# Mutating a minibinder against an Atheliaceae glycopeptide

The target is a glycopeptide from Atheliaceae, or possibly one domain of it.

Target sequence: MVRLSTSIFTVLSILCTTASAGHSISVNNQCGYGTPTLSAPFTNGQPTNIAGGYSSSGDLTGFIIYLQNGNQCGANGENCLILEGTLNNGYSSVDISKIPPHSFNSPLAFSYTNGAGGRSCNSASCQCDYAAFCKTDDYGAQVGSPDPNASITVTFC

Starting binder sequence: MKIEIKKDSENKARIIIYFDDGSELYIYLLRDPKTGKWHLANMKYGRKDGTSINLMRDILLQL

Computed backbone of the complex, before any changes:
Amino acid sequence: MVRLSTSIFTVLSILCTTASAGHSISVNNQCGYGTPTLSAPFTNGQPTNIAGGYSSSGDLTGFIIYLQNGNQCGANGENCLILEGTLNNGYSSVDISKIPPHSFNSPLAFSYTNGAGGRSCNSASCQCDYAAFCKTDDYGAQVGSPDPNASITVTFC
Amino acid sequence: MKIEIKKDSENKARIIIYFDDGSELYIYLLRDPKTGKWHLANMKYGRKDGTSINLMRDILLQL
Repeated sequence: MVRLSTSIFTVLSILCTTASAGHSISVNNQCGYGTPTLSAPFTNGQPTNIAGGYSSSGDLTGFIIYLQNGNQCGANGENCLILEGTLNNGYSSVDISKIPPHSFNSPLAFSYTNGAGGRSCNSASCQCDYAAFCKTDDYGAQVGSPDPNASITVTFC
Repeated sequence: MKIEIKKDSENKARIIIYFDDGSELYIYLLRDPKTGKWHLANMKYGRKDGTSINLMRDILLQL
């Protein structure tokens, strides 16, 4: 077995990954329907299909994510359950919200990939002040992370 | 106009501005326990009818 060959492949792998993404959003759509959709300042407010995920070397500030199905959701996630968040190198924050004009349409969950936690809203009656914001003072639903590369997995159904 | 500052825990706080028309501004803060520094986590504007908007998104869309 040639140890130099293994070392060379490892070094080459490192060189190919020198431009790593700072933050990532992975999407797992288990519903069998719908289009995972992101809208944010960094998309100029344009709803963007993120079934394949979304990543950036820079901050992901002020995004919302919802599961579109036909025209069920408005462009700003109206009539649909949203995930909302900011992933940055300072202190990231993510939550699920059903505060009007939002409402439950499909189960939605998230977790930070580094184990900093997450939340799950699996029904229209998911727990306020924990699983989701139902009103503005439901701050218990918000999950923070100090990880400078904070990343999340978003699961529908 | 009334301003309330609530420290929900050692690492969670919010500033609430109550406007005369019944609307509210929520500023959500998180403290990094390692550095002791407070960070802006979120902002929401709540209307009298119970609807809200995500100000983190909406402020930056205006810039």

All structures and mutation effects here come from computational prediction, not measurement.

## L30R

Binder L30, on strand 3, rests against target Y91. One would expect the L30R variant to bind more weakly than the parent sequence, the best design so far and here the starting one.

The arginine hydrogen-bonds to target Y91 and reaches Y139, but binder K12 loses its bond to the backbone of target Q142. A charge may be awkward in this aromatic patch. The mutation is dropped.

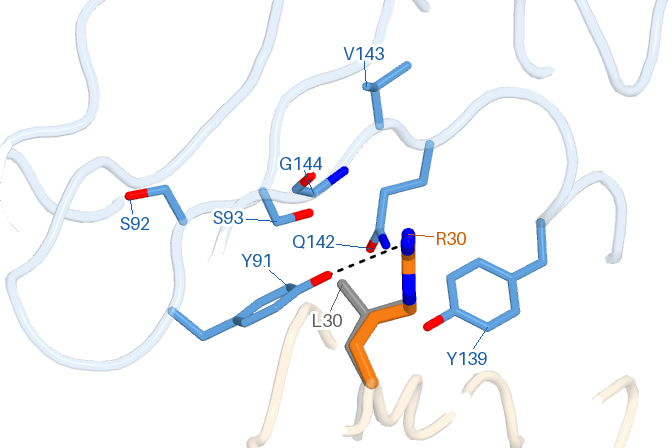
L30R near target Y91, Y139 and Q142, with the old side chain gray, the new one orange and target residues blue. Throughout, dashed lines are the polar contacts of just the one model drawn; the text counts only contacts that most of the models share.

## S52A/N54V

On binder strand 5, S52 makes a backbone-to-backbone hydrogen bond with target P100, and N54 hydrogen-bonds to target E84. Versus the parent sequence, S52A/N54V is predicted to bind far worse.

The alanine keeps the backbone bond and touches target I99. The valine meets target I82 but cannot hydrogen-bond to E84. Depriving that carboxylate of a partner is a plausible cost, though neither mutation is tested alone.

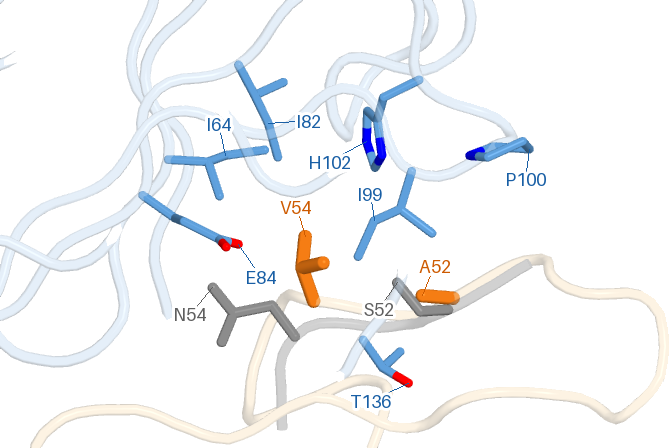
S52A/N54V beside target I82, E84, I99 and P100.

## N54S/M56I

Binder N54 bonds to target E84, while binder M56, in the helix, only grazes target T61, G62 and T86. With N54S/M56I, the binder is expected to bind much less tightly.

The serine still bonds to target E84, and the isoleucine remains peripheral. Binder R14 loses its bond to the backbone of target D137, but the contacts do not clearly explain so large a decline.

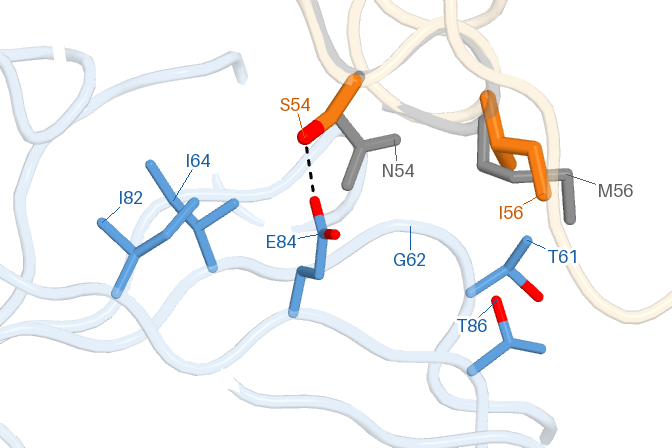
N54S/M56I with target T61, G62, E84 and T86.

## L29E/T51M

The backbone of binder L29, on strand 3, hydrogen-bonds to target Y139, and binder T51, on strand 5, lies against target P100. Predicted affinity after L29E/T51M is greatly reduced.

The variant cannot be placed reliably on the target, so its contacts are unknown. Replacing a hydrophobic strand residue with a charged one might disturb the fold, but either mutation could be responsible.

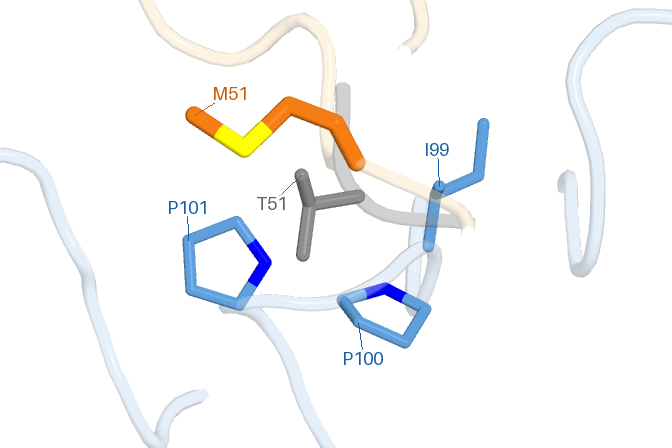
T51M near target I99, P100 and P101, with the variant laid onto the parent's pose.

## L30K

Binder L30, next to target Y91, now becomes lysine. One would expect this variant to bind more weakly than the parent sequence.

The lysine still touches target Y91, but binder D32 loses that contact and binder K12 loses its bond to target Q142. Arginine caused these losses too, suggesting that positive charge suits this position poorly.

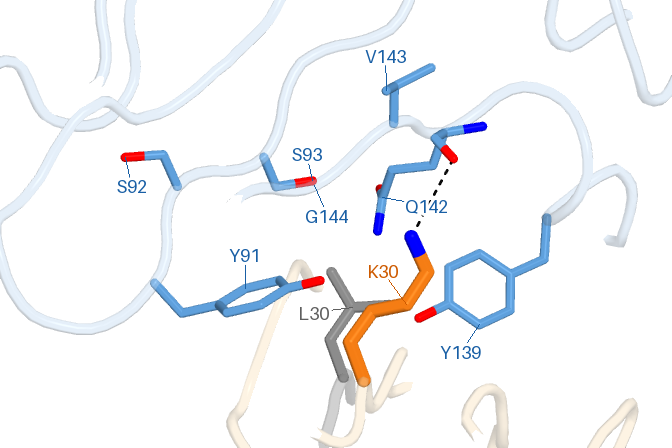
L30K among target Y91, Y139 and Q142.

## A13F/K44D

Binder A13, on strand 2, scarcely reaches target Y139. Binder K44, on strand 4, forms a salt bridge with target E84 and lies along I99, F133 and T136. Versus the parent sequence, A13F/K44D is modelled as binding far worse.

No dependable arrangement of the complex emerges. Aspartate would probably repel target E84, and the bulky phenylalanine may also strain the binder's fold.

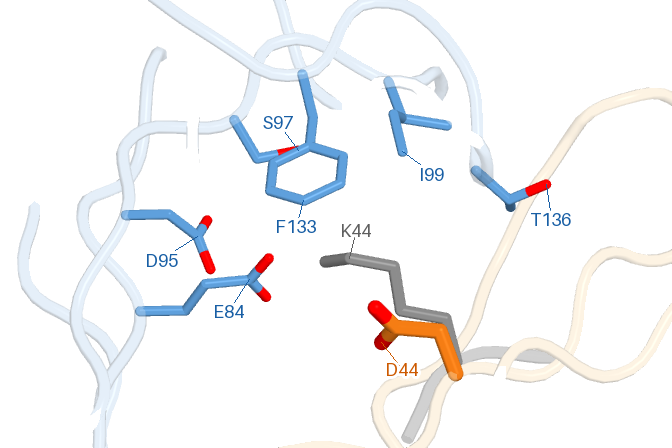
K44D with target E84, D95, I99 and F133.

## S52H/R57K

Binder S52 pairs with the backbone of target P100. In the helix, binder R57 hydrogen-bonds to target S39 and N76 and contacts G62 and I64. With S52H/R57K, the binder is expected to bind less tightly.

The histidine keeps the backbone bond and adds contact with target I99 and T136. The lysine bonds to target N76 but no longer to S39. That loss may contribute, as may binder K44 losing touch with target T136.

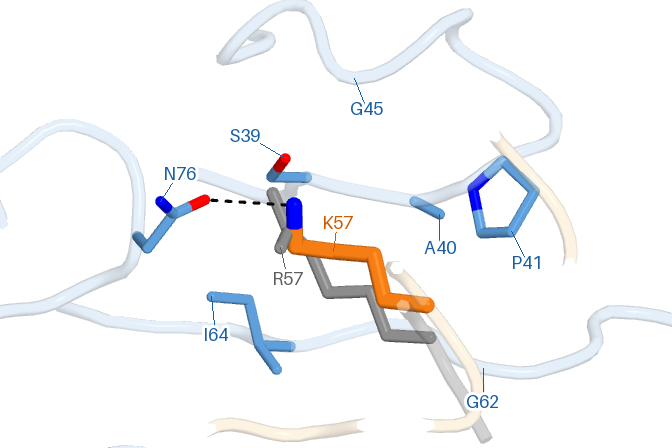
R57K near target S39, P41, I64 and N76.

## H39M/A41H

On binder strand 4, H39 sits against target G90 and Y91, while A41 only brushes target S93 and Y139. Computed affinity after H39M/A41H is reduced.

The new histidine hydrogen-bonds to target S93 and Y139, but the methionine finds no lasting partner, and binder N42 loses its bonds to target D95 and Q142. The added contacts apparently fail to repay those given up.

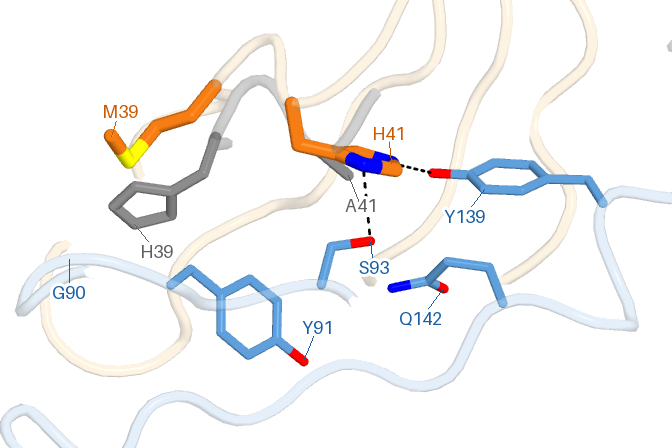
H39M/A41H beside target G90, Y91, S93 and Y139.

## A41P/L61E

Binder A41 makes only marginal contact with target S93 and Y139, whereas binder L61, in the helix, nestles against target P41, N44 and G45. One would expect A41P/L61E to bind far more weakly than the parent sequence.

The proline meets target Y91, S92 and S93, the glutamate retains only target P41, and binder K12 loses its hold on target Y139. Proline lacks a backbone NH and may distort the strand, while glutamate is probably a poor substitute for leucine's nonpolar surface. The starting design remains the parent.

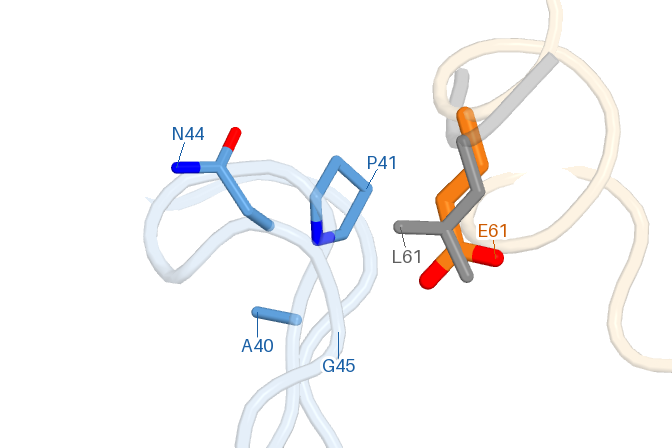
L61E with target A40, P41, N44 and G45.

## L30Q/S52Y

Binder L30 touches target Y91, and binder S52 bonds to the backbone of target P100. Versus the parent sequence, L30Q/S52Y is predicted to bind better, and both mutations are carried forward.

The glutamine hydrogen-bonds to target Y91 without adding charge. The tyrosine gives up the backbone bond but bonds to target E84 and S97 and contacts I99 and H102. Binder K44 also gains a salt bridge with target D95. These polar interactions may explain the gain, but the credit cannot be divided.

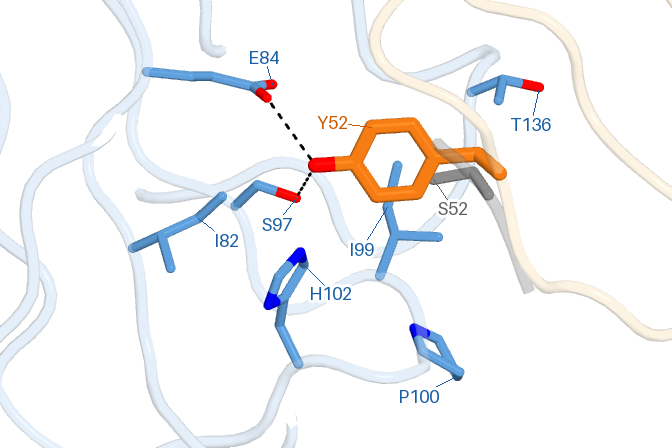
S52Y among target E84, S97, I99 and H102.

## Y28D/Y52H

Binder Y28, on strand 3, lies against target F133 and Y139 and bonds to the backbone of T136. Binder Y52 bonds to target E84 and S97. With Y28D/Y52H, the binder is expected to bind much less tightly than its new parent.

Its position on the target becomes uncertain. Exchanging an aromatic ring for a short acid at position 28 is a likely cause, though the histidine may share the blame.

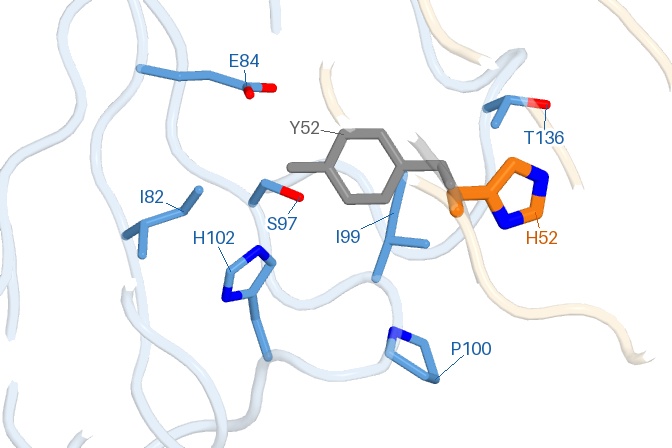
Y52H near target E84, S97, I99 and H102.

## Q30E/R57K

Binder Q30 hydrogen-bonds to target Y91, and binder R57 to target S39 and N76. Predicted affinity after Q30E/R57K is sharply reduced.

The glutamate touches target Y91 and Y139 without the hydrogen bond, and the lysine again fails to bond to target S39. Binder R14 also loses a salt bridge with target D137. Charge of either sign now looks unfavorable at binder position 30, although this pair does not isolate it.

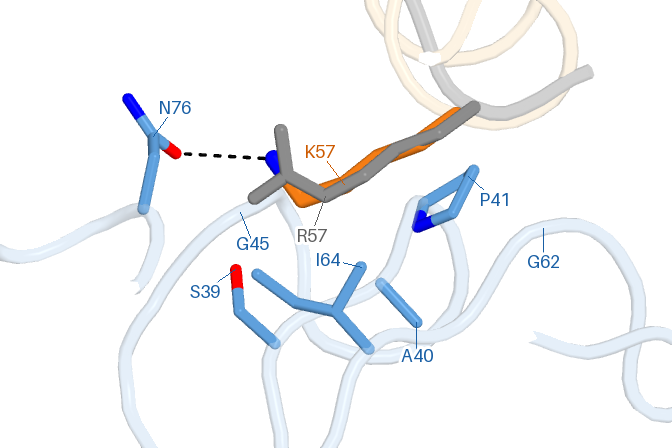
R57K beside target S39, G62, I64 and N76.

## G46L/Y52A

Binder G46, on strand 4, hardly reaches target T136, while binder Y52 engages target E84, S97, I99 and H102. One would expect G46L/Y52A to bind more tightly than the parent sequence, and it becomes the new parent.

The leucine settles against target T136. The alanine touches target I99 and restores the backbone bond to P100. Nonpolar contact and backbone pairing together seem to outweigh the tyrosine's bonds. Alanine's acceptability here also points toward N54V as the trouble in S52A/N54V.

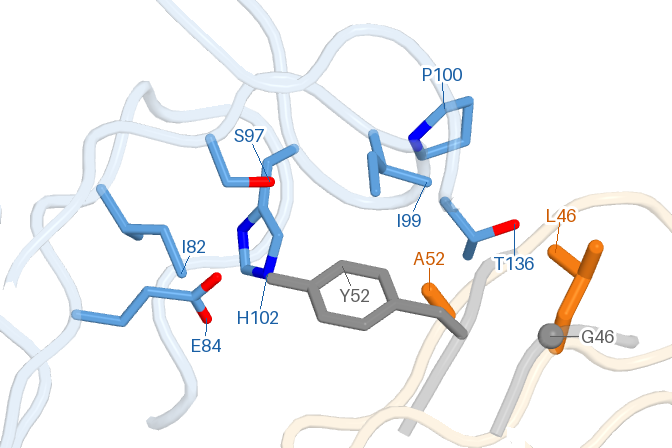
G46L/Y52A with target E84, I99, P100 and T136.

## I59L/Q62N

Binder I59 and Q62 lie in the helix, and neither makes persistent contact with the target. Versus the parent sequence, I59L/Q62N is predicted to bind about equally well.

The replacements also stay clear of the target, which probably explains why these conservative changes matter little. Neither is kept.

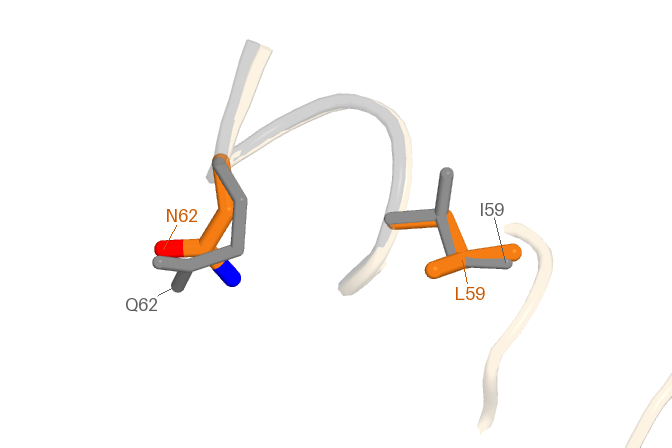
I59L/Q62N, with no target residue near enough to be drawn.

## Y28A/R57D

Binder Y28 contacts target F133, T136 and Y139, and binder R57 bonds to target S39 and N76. With Y28A/R57D, the binder is expected to bind far less tightly.

The modelled complex is too uncertain to reveal contacts. Both variants lacking the ring at position 28 behave this way, suggesting that it is an anchor, although each carries a second mutation.

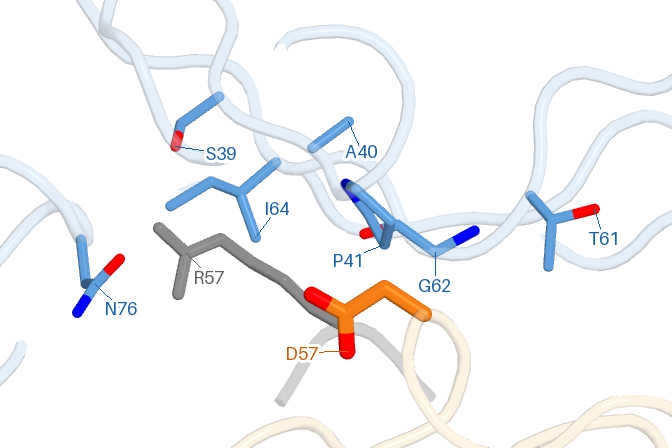
R57D near target S39, G62, I64 and N76.

## Y26L

In the parent sequence, binder Y26, on strand 3, touches and hydrogen-bonds to target T136. Computed affinity after Y26L is improved, and the mutation is carried forward.

The leucine keeps the contact without the bond, and binder D8 now reaches target Y139. This single change shows that the hydroxyl is dispensable in the prediction. A smaller aliphatic side chain may simply fit better against the threonine.

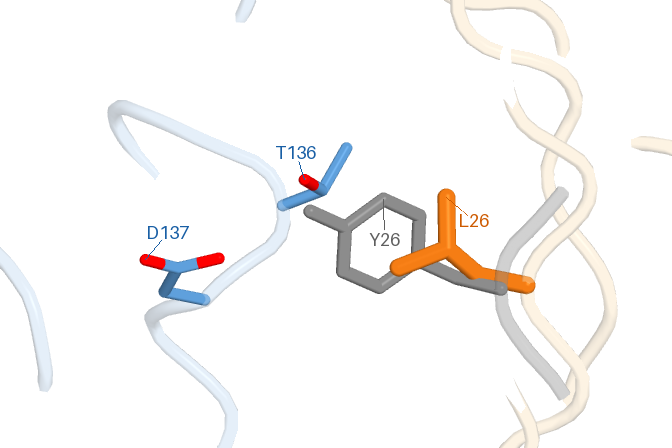
Y26L beside target T136 and D137.

## R57N

Binder R57 bonds to target S39 and N76 and lies across P41, G62 and I64. One would expect R57N to bind about as tightly as the parent sequence.

The asparagine hydrogen-bonds to the backbone of target S39 and G62 and still touches I64. Hydrogen bonding therefore seems to matter more here than positive charge. The parent keeps its arginine.

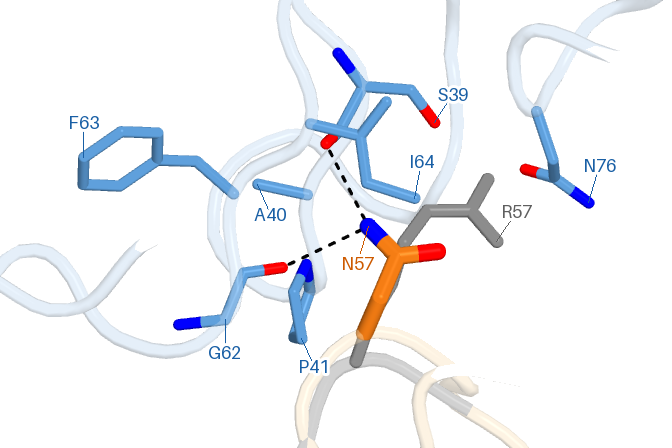
R57N with target S39, G62, I64 and N76.

## H39Q/A41E

Binder H39 rests on target G90 and Y91, and binder A41 skims target S93, Y139 and Q142. Versus the parent sequence, H39Q/A41E is predicted to bind worse.

The glutamine retains only target Y91. The glutamate bonds to target S93, but binder K12 loses its bonds to the backbone of target Y139 and Q142. A larger residue at position 41 may unsettle nearby contacts, and losing the histidine may also hurt.

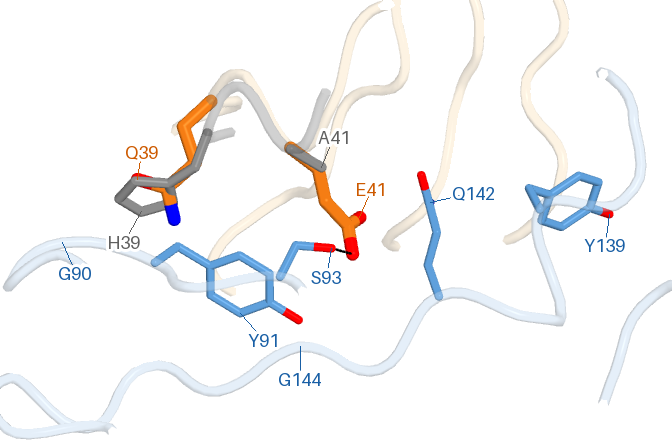
H39Q/A41E among target G90, Y91, S93 and Q142.

## The final design

The best design carries Y26L/L30Q/G46L/S52A. It is predicted to bind far better than the starting sequence, with a confidently modelled interface.

Final sequence: MKIEIKKDSENKARIIIYFDDGSELLIYLQRDPKTGKWHLANMKYLRKDGTAINLMRDILLQL

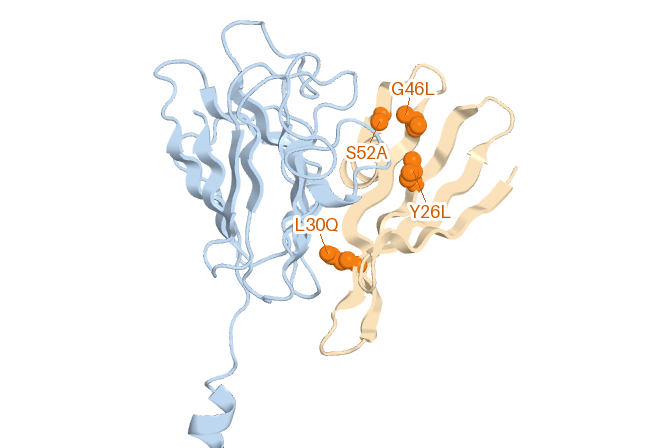
The whole final complex, with the target pale blue, the binder pale orange and side chains that differ from the start as orange spheres.

## What this target wants from a binder

The predictions favor keeping an aromatic ring at binder position 28 against target F133 and Y139, with binder K44 and N54 facing target E84. They also favor binder H39 beside target Y91, L61 against target P41, and K12 bonded to the backbone of target Y139 and Q142. These preferences rest on paired mutations or indirect contact changes, so each is tentative.

Near target T136, leucine is favored at binder position 26, and also at 46 when accompanied by alanine at 52, whose backbone pairs with target P100. Binder position 30 appears to suit neutral glutamine, while 57 accepts arginine or asparagine, both of which hydrogen-bond to target S39.

The predictions argue against charge at binder position 30, acids at 28, 29, 44, 57 or 61, and proline or bulky residues at 41, though most of these were tried only in pairs. Throughout, an added hydrogen bond is no guarantee of better predicted binding, and it has to be weighed against the contacts lost elsewhere.